# A nanobody against a CopY family regulator

The target is a CopY family transcriptional regulator from unclassified Acidobacteriota, possibly a single domain of it.

Target sequence: MLTGLWGARWRRAGDPLDGTLGSLERAVMAVVWEQPEVTVRDVHARLTRSVAYTTVMTTLDRLYKKGLVQRTRIGRAFVYSAAQTREELEAAVAGGVLRGLLTNGSGAALPILSNLVEAVGRQDGAVDLLNELEKIVRDKRERMERERKDPS

Starting nanobody, numbered sequentially along the chain: QVQLVESGGGVVQAGGSLRLSCAASGSISRIYLMAWYRQAPGNVRRLVAAINTIINKINYEDSVRGRFTISRDNAENTVSLQMNSLKPEDTAIYYCNVRFDDRESDDVSDSWGQGTQVTVSS

Structure prediction before any mutation:
């Protein structure tokens, strides 16, 4: 395992979930991601913050209503699991921000994309990242061309 | 108070199309989920399609995938369901569901429309 590439948060500008989830919600999600399934008691026992059991319960209910955790009743208790991995959620939130910027009607899509590509070029391992970006763009164009030729 | 106004239901021949619309208004600060459910006679209400606005993920019931398209108008807090290639088994009451932050509460609320009838004749 290449810990330097997979275990490090390369060039983070900040917590991408800040602003989408509150501080306690982020702490609860961190615990939920550590285990395949958790109960309210499991989360309460693992949080480093001093919060009431009922506060943990309501936070999990909020996360469930937001669609960020799933739950199943087993006996008298709910068992929770994450609907997405941490990486999937962070990518989705970042993608939503980018989509908002590109479709905000500013007419600045090309400058925004250019700045994004420039930022990628400043990262360690930039050539590999740029190669992956090119592949993503190519795959997307090919998919769009297939859909145009076979629109059903 | 949050109100959901549904429109677009009706009677259509098999193979036809309908577009349902649902506009949400009131004390809404942030929307997390916009969804359509349906309930056929004698059955439970079941999810048809949903948009999760945090993760930008759309989910469809298997029987409608490829025929129905859910979409959202961010500026209007409106969710639509374009229903193509309709079949008699799509006949049901369709309900709009929105989960949101209420400006007057700490909790996540949800709200339901009154339902709109869709009837597909063979």
């Amino acid at each position: 395992m290449l810990t330097g590439l997979w275990g490090a948060r390369w060039r983070r500008a900040g917590d991408p979930l800040d602003g989408t989830l509150g501080s306690l919600e982020r702490a609860v999600m961190a615990v939920v991601w550590e285990q395949p399934e958790v109960t309210v008691r499991d989360v309460h026992a693992r949080l480093t913050r001093s919060v009431a059991y009922t506060t943990v319960m309501t936070t999990l209910d909020r996360l469930y209503k937001k669609g960020l955790v799933q739950r199943t009743r087993i006996g008298r208790a709910f068992v929770y699991s994450a609907a997405q991995t941490r990486e999937e959620l962070e990518a989705a939130v970042a993608g939503g921000v980018l989509r908002g910027l590109l479709t905000n009607g500013s007419g600045a899509a090309l400058p925004i994309l250019s700045n994004l590509v420039e930022a990628v070029g400043r990262q360690d391992g930039a050539v590999d990242l740029l190669n992956e970006l090119e592949k993503i763009v190519r795959d997307k164009r090919e998919r769009m061309e297939r859909e145009r030729k076979d629109p059903s | 108070q949050v109100q959901l106004v549904e429109s677009g239901g009706g009677v259509v021949q098999a193979g036809g199309s309908l577009r349902l619309s649902c506009a949400a208004s009131g004390s809404i600060s942030r929307i997390y989920l916009m969804a359509w459910y349906r309930q056929a006679p004698g059955n439970v209400r079941r999810l048809v399609a949903a948009i999760n606005t945090i993760i930008n993920k759309i989910n469809y019931e298997d029987s409608v995938r490829g025929r129905f398209t859910i979409s959202r108008d961010n500026a209007e807090n409106t969710v639509s369901l374009q229903m193509n290639s309709l079949k008699p088994e799509d006949t049901a009451i369709y309900y709009c569901n929105v989960r949101f932050d209420d400006r007057e509460s700490d909790d996540v609320s949800d709200s339901w429309g009154q339902g709109t009838q869709v009837t597909v004749s063979s």

All structures here are computed, and every verdict comes from a prediction about the interface, not from a measured affinity.

## CDR1 and CDR3

What happens when the starting nanobody, our first template, takes R30G and S109G? The pair is predicted to be neutral, and the template stays. Glycine gives up binder R30's hydrogen bonds to the backbone of target G19 and T20, while binder position 109 has no steady partner either way. Binder Y32 and D101 gain packing on target K65 and K66 as V108 loses it, which may even things out.

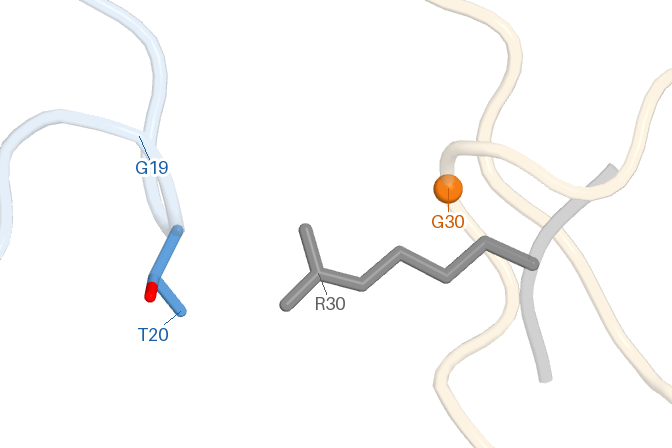
R30G near target G19 and T20, with the old side chain gray, the new one orange and target residues blue. Here and below, any dashes link polar atoms that lie close in one sampled model; the text follows the consensus of the predictions, so the two can differ.

How does the template take R30K, D101S and D107Y? Predicted binding is much weaker, and no reliable pose emerges. Lysine keeps the charge at binder position 30, and D101 only grazed target R62. D107, however, made a salt bridge with target K65 that tyrosine cannot make, a plausible but unisolated cause.

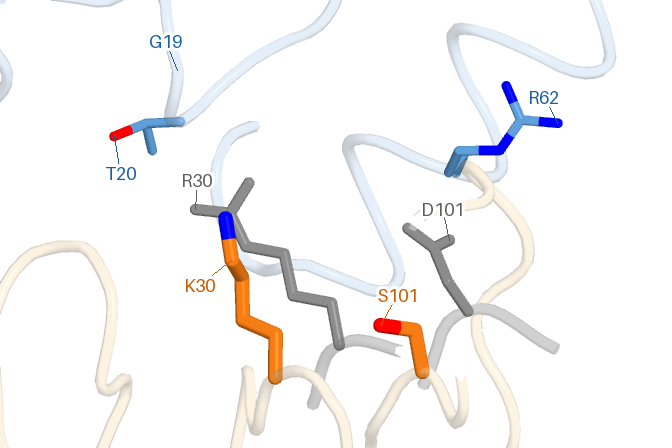
R30K and D101S with target G19, T20 and R62.

What if D107E keeps that charge, alongside Y32E? Predicted affinity is far lower, with no dependable placement. Glutamate cannot reproduce the aromatic packing of binder Y32 on target K66. Binder D107 also sat near target D61, so a longer acid might meet more repulsion.

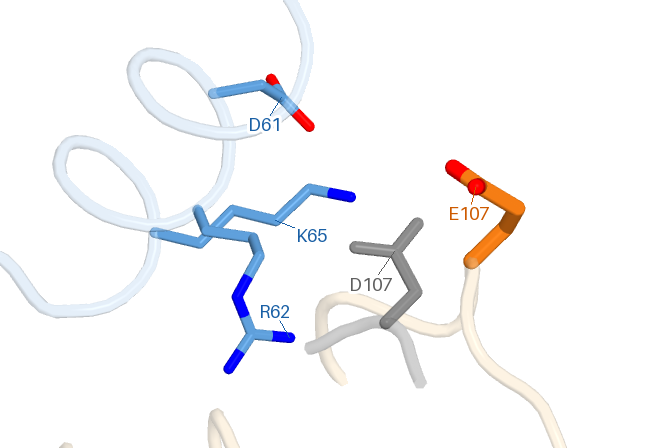
D107E overlaid on the template's pose, with target D61, R62 and K65.

## Binder position 56 and the neighboring loops

Now consider Y32D with N56I: which way does it go? It is predicted to be strongly deleterious, and the model cannot settle on a complex. Aspartate removes the ring that lay against target K66, and isoleucine's side chain cannot replace the hydrogen bond from binder N56, in CDR2, to target R99. Either loss could matter.

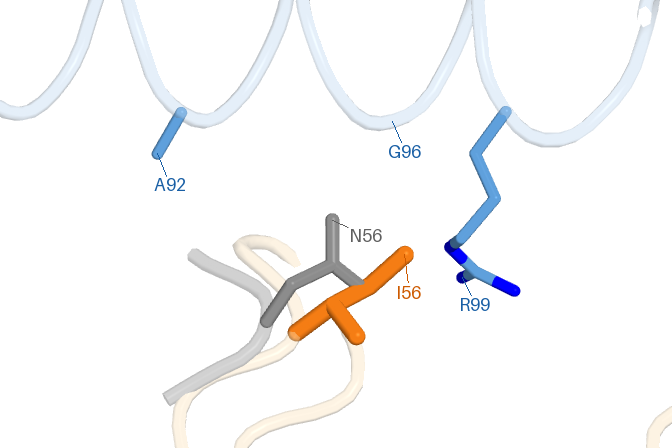
N56I overlaid on the template's pose, with target A92, G96 and R99.

What do R30L, N56F and K57Y bring? Predicted binding is far weaker, without a trustworthy pose. The first two swap hydrogen-bonding side chains for hydrophobic ones, while binder K57 only brushed target Q84. Since the first round tolerated losing R30, the new aromatic bulk in CDR2 is a reasonable suspect.

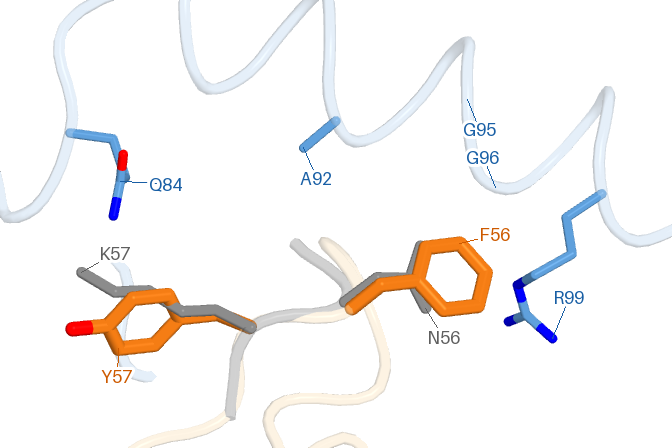
N56F and K57Y overlaid on the template's pose, with target Q84, A92, G96 and R99.

Suppose R30G and S109G return, joined by D101L. What then? Predicted affinity is much lower, and the binding mode becomes uncertain. Only D101L separates this variant from the neutral first round, so it carries the penalty in this background. Binder D101 hardly touches the target in the template, but its charge probably suits nearby target R62 and K66.

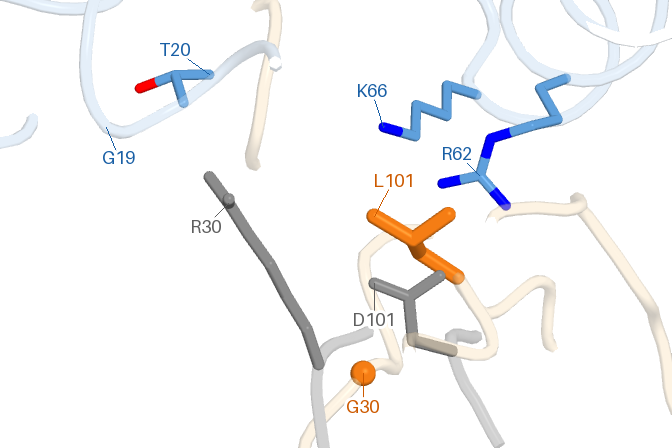
R30G and D101L overlaid on the template's pose, with target G19, T20, R62 and K66.

Where do N56G, R99Y and D107E leave the nanobody? They are predicted to be highly deleterious, with no convincing pose. Glycine removes the amide that met target R99. The binder's own R99, in CDR3, hydrogen-bonded to the backbone of target K65, and a rigid tyrosine may fit poorly there. D107E further lengthens that lysine's salt-bridge partner.

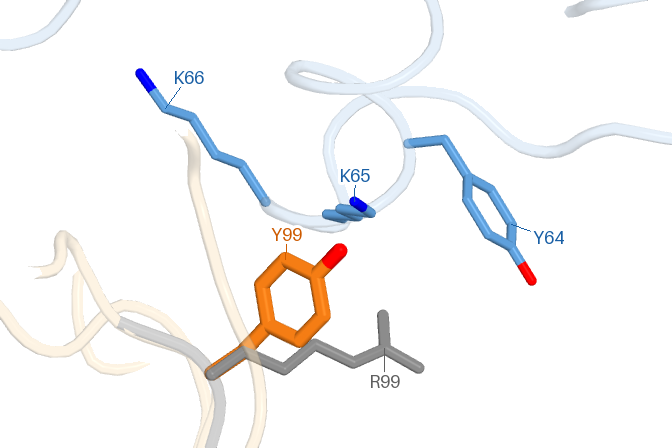
Binder R99Y overlaid on the template's pose, with target Y64, K65 and K66.

## The tip of CDR2 and its surroundings

How do R30G, N52D and I54V fare? Predicted binding is much weaker, and the complex is poorly defined. Binder N52 hydrogen-bonded to the backbone of target K66, and aspartate lacks its side-chain donor. Valine shortens binder I54, which packed on target K66 and L68. R30G was tolerated earlier, so suspicion falls on the CDR2 pair.

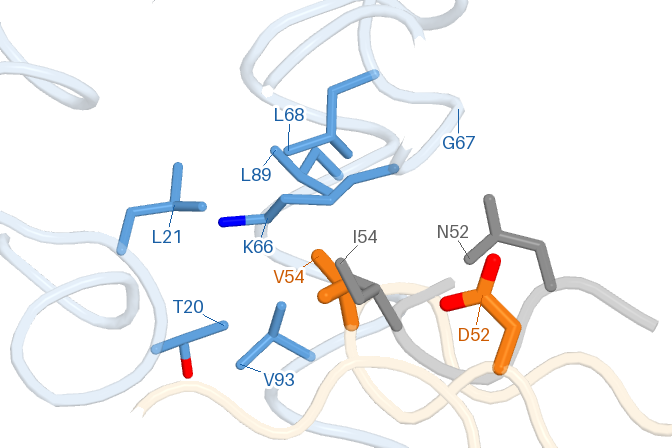
I54V and N52D with target T20, K66, G67 and L68.

What follows from I54V, I55S and R99S, all smaller side chains? Predicted affinity is far lower, and no firm pose is found. Binder I55 rested on target Q84 and A92, so trimming both isoleucines probably strips away useful nonpolar surface. Serine at binder position 99 may also be too short to reach the backbone of target K65.

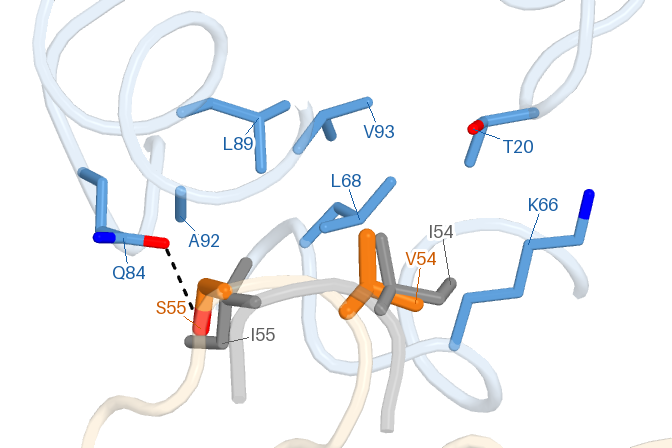
I54V and I55S with target K66, L68, Q84, L89 and A92.

And Y32I with R99Y? This pair is predicted to be strongly deleterious, leaving the placement unresolved. It takes a ring away from target K66 and puts one where the binder hydrogen-bonded to target K65. Each mutation may disturb the fit along that helix, but their effects cannot be separated.

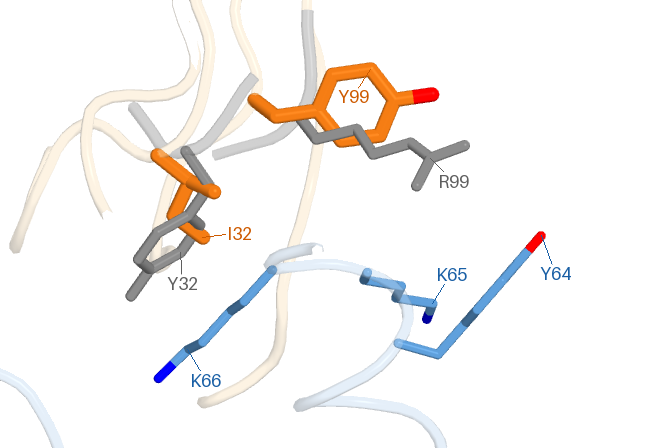
Binder R99Y and Y32I with target Y64, K65 and K66.

What should we expect of N52P and I55L? Predicted binding is far weaker, with no credible pose. Proline cannot donate binder N52's hydrogen bond to target K66 and may bend CDR2. Leucine stays hydrophobic but branches differently from the isoleucine that met target Q84 and A92.

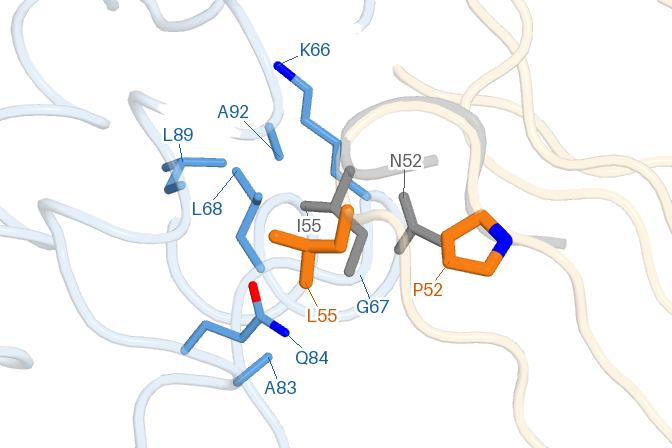
I55L and N52P with target K66, G67, L68, Q84 and A92.

What is the effect of R30Y, Y32H and N56E? Predicted affinity is much lower, and the model gives no assured arrangement. Glutamate might have paired with target R99, as binder N56 did through a hydrogen bond, but no net gain appears. The CDR1 mutations, which alter the partners of target T20 and K66, could mask one.

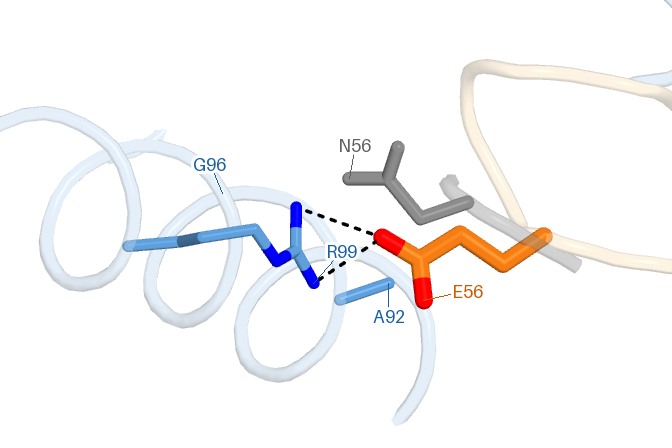
N56E with target A92, G96 and R99.

## Binder positions 55 and 108

What comes of I55M, R99N and V108I? The set is predicted to be beneficial and becomes the template. Binder M55 keeps target Q84 and A92 and extends to E88 and L89, probably helped by its long, flexible chain. Binder N99 preserves the hydrogen bond to target K65 while removing a positive charge near a basic helix. Binder I108 still packs on target R62, K65 and K66, adding a backbone hydrogen bond to K65.

Binder R30 loses its hydrogen bonds to target G19 and T20, and N52 switches from the backbone of target K66 to that of G67. No single mutation can claim the gain.

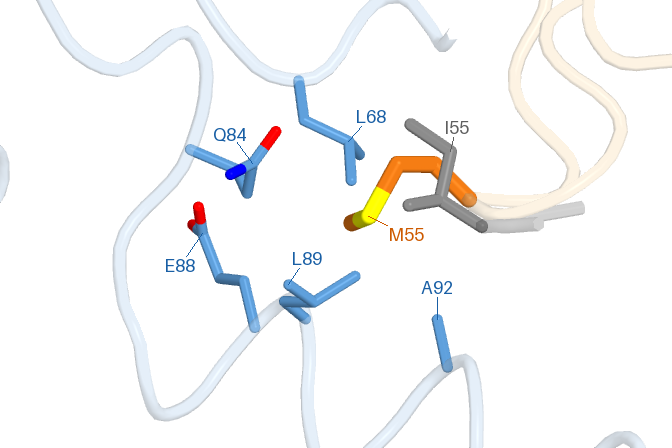
I55M with target L68, Q84, E88, L89 and A92.

How does this template respond to D107V and I108P? Predicted binding is much weaker, and the pose shifts. Binder position 107 only skims target R62, before and after. Proline at 108 keeps R62 but loses target K65 and K66, and it has no backbone NH to donate. Binder N99 also releases K65, so a loosened CDR3 may explain the drop, despite renewed R30 contacts with target G19 and T20.

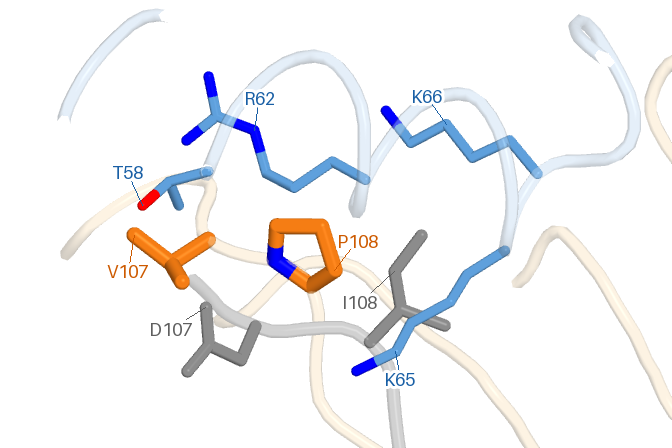
I108P and D107V with target T58, R62, K65 and K66.

What about the conservative trio Y32F, D106N and I108V? It is predicted to be highly deleterious, with no reliable pose. Binder Y32, against target K66, loses its hydroxyl, and I108 reverts to the smaller starting residue. Binder D106, whose backbone hydrogen-bonded to target R62, loses a charge that may have complemented the arginine. These contacts do not readily explain so large a fall.

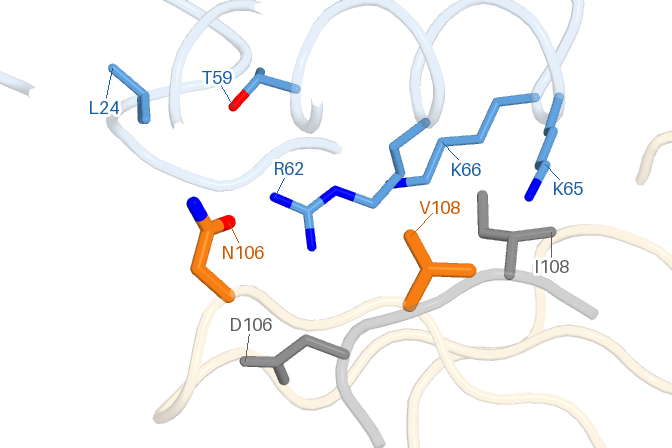
I108V and D106N with target R62, K65 and K66.

What do the leucines of N52L and I108L do? Predicted affinity is higher, and both pass into the template. The pose shifts, and binder L52 packs on target K66 in place of hydrogen-bonding to G67. Binder L108 retains target R62 and K65 but lets go of K66, and both it and N99 lose their hydrogen bonds to K65.

Meanwhile, binder Y32 gains packing on target K65 and D101 on K66, although D101 also nears the like-charged target E25. Better coverage of the lysines' hydrocarbon stems may outweigh the lost bonds.

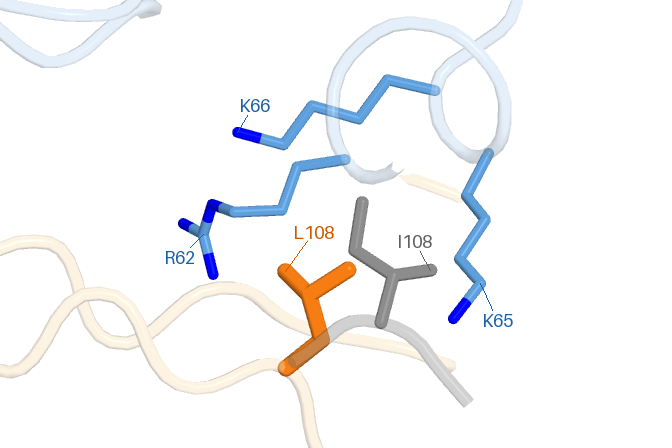
I108L with target R62, K65 and K66.

Where do M55R and D107E take us? Predicted binding is far weaker, without a dependable pose, so the template stands. Binder M55 lay on target Q84, L89 and A92, a largely nonpolar patch where arginine's charge is probably costly. Binder D107 had only a glancing contact with target R62, but D107E has accompanied large drops before and cannot be cleared.

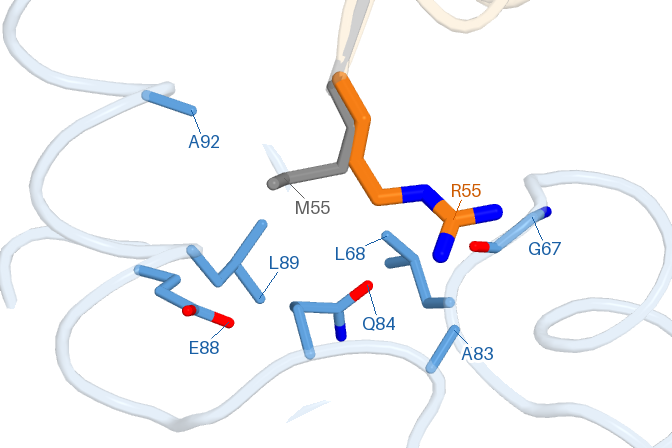
M55R overlaid on the template's pose, with target L68, Q84, E88, L89 and A92.

## What the target asks of a binder

The best design carries N52L, I55M, R99N and V108L. Its predicted binding is much stronger than the starting nanobody's, and its modelled interface is moderately confident.

Final sequence: QVQLVESGGGVVQAGGSLRLSCAASGSISRIYLMAWYRQAPGNVRRLVAAILTIMNKINYEDSVRGRFTISRDNAENTVSLQMNSLKPEDTAIYYCNVNFDDRESDDLSDSWGQGTQVTVSS

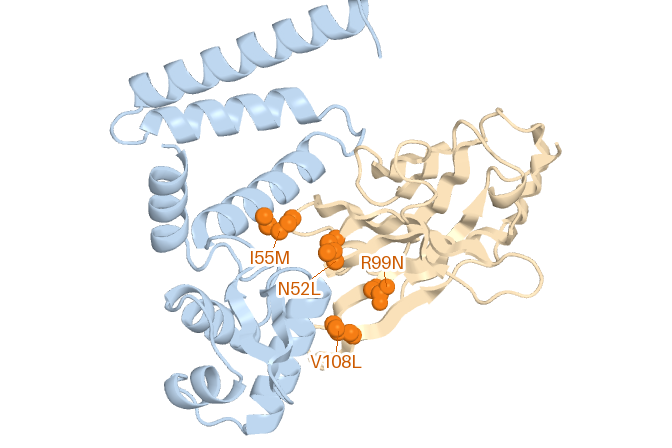
The final complex, with the target pale blue, the binder pale orange and side chains that differ from the start as orange spheres.

The predictions favor packing against the target's basic helix. Binder Y32 covers K65 and K66, L52 meets K66, and L108 rests on R62 and K65. An acid at binder position 101 complements them through salt bridges to target R62 and K66.

They also favor hydrophobic side chains at the tip of CDR2, with I54 on target T20, K66 and L68, and M55 on target Q84, L89 and A92. The framework helps too: binder E76 forms a salt bridge with target R99, and N74 packs on target T103 and hydrogen-bonds to it through its backbone.

The clearest thing to avoid is leucine in place of binder D101. The predictions also disfavor variants that replace Y32, N56 or D107, shorten I54, put serine, leucine or arginine at 55, put tyrosine or serine at 99, or put proline at 52 or 108. Those mutations always came with others, so each warning is provisional.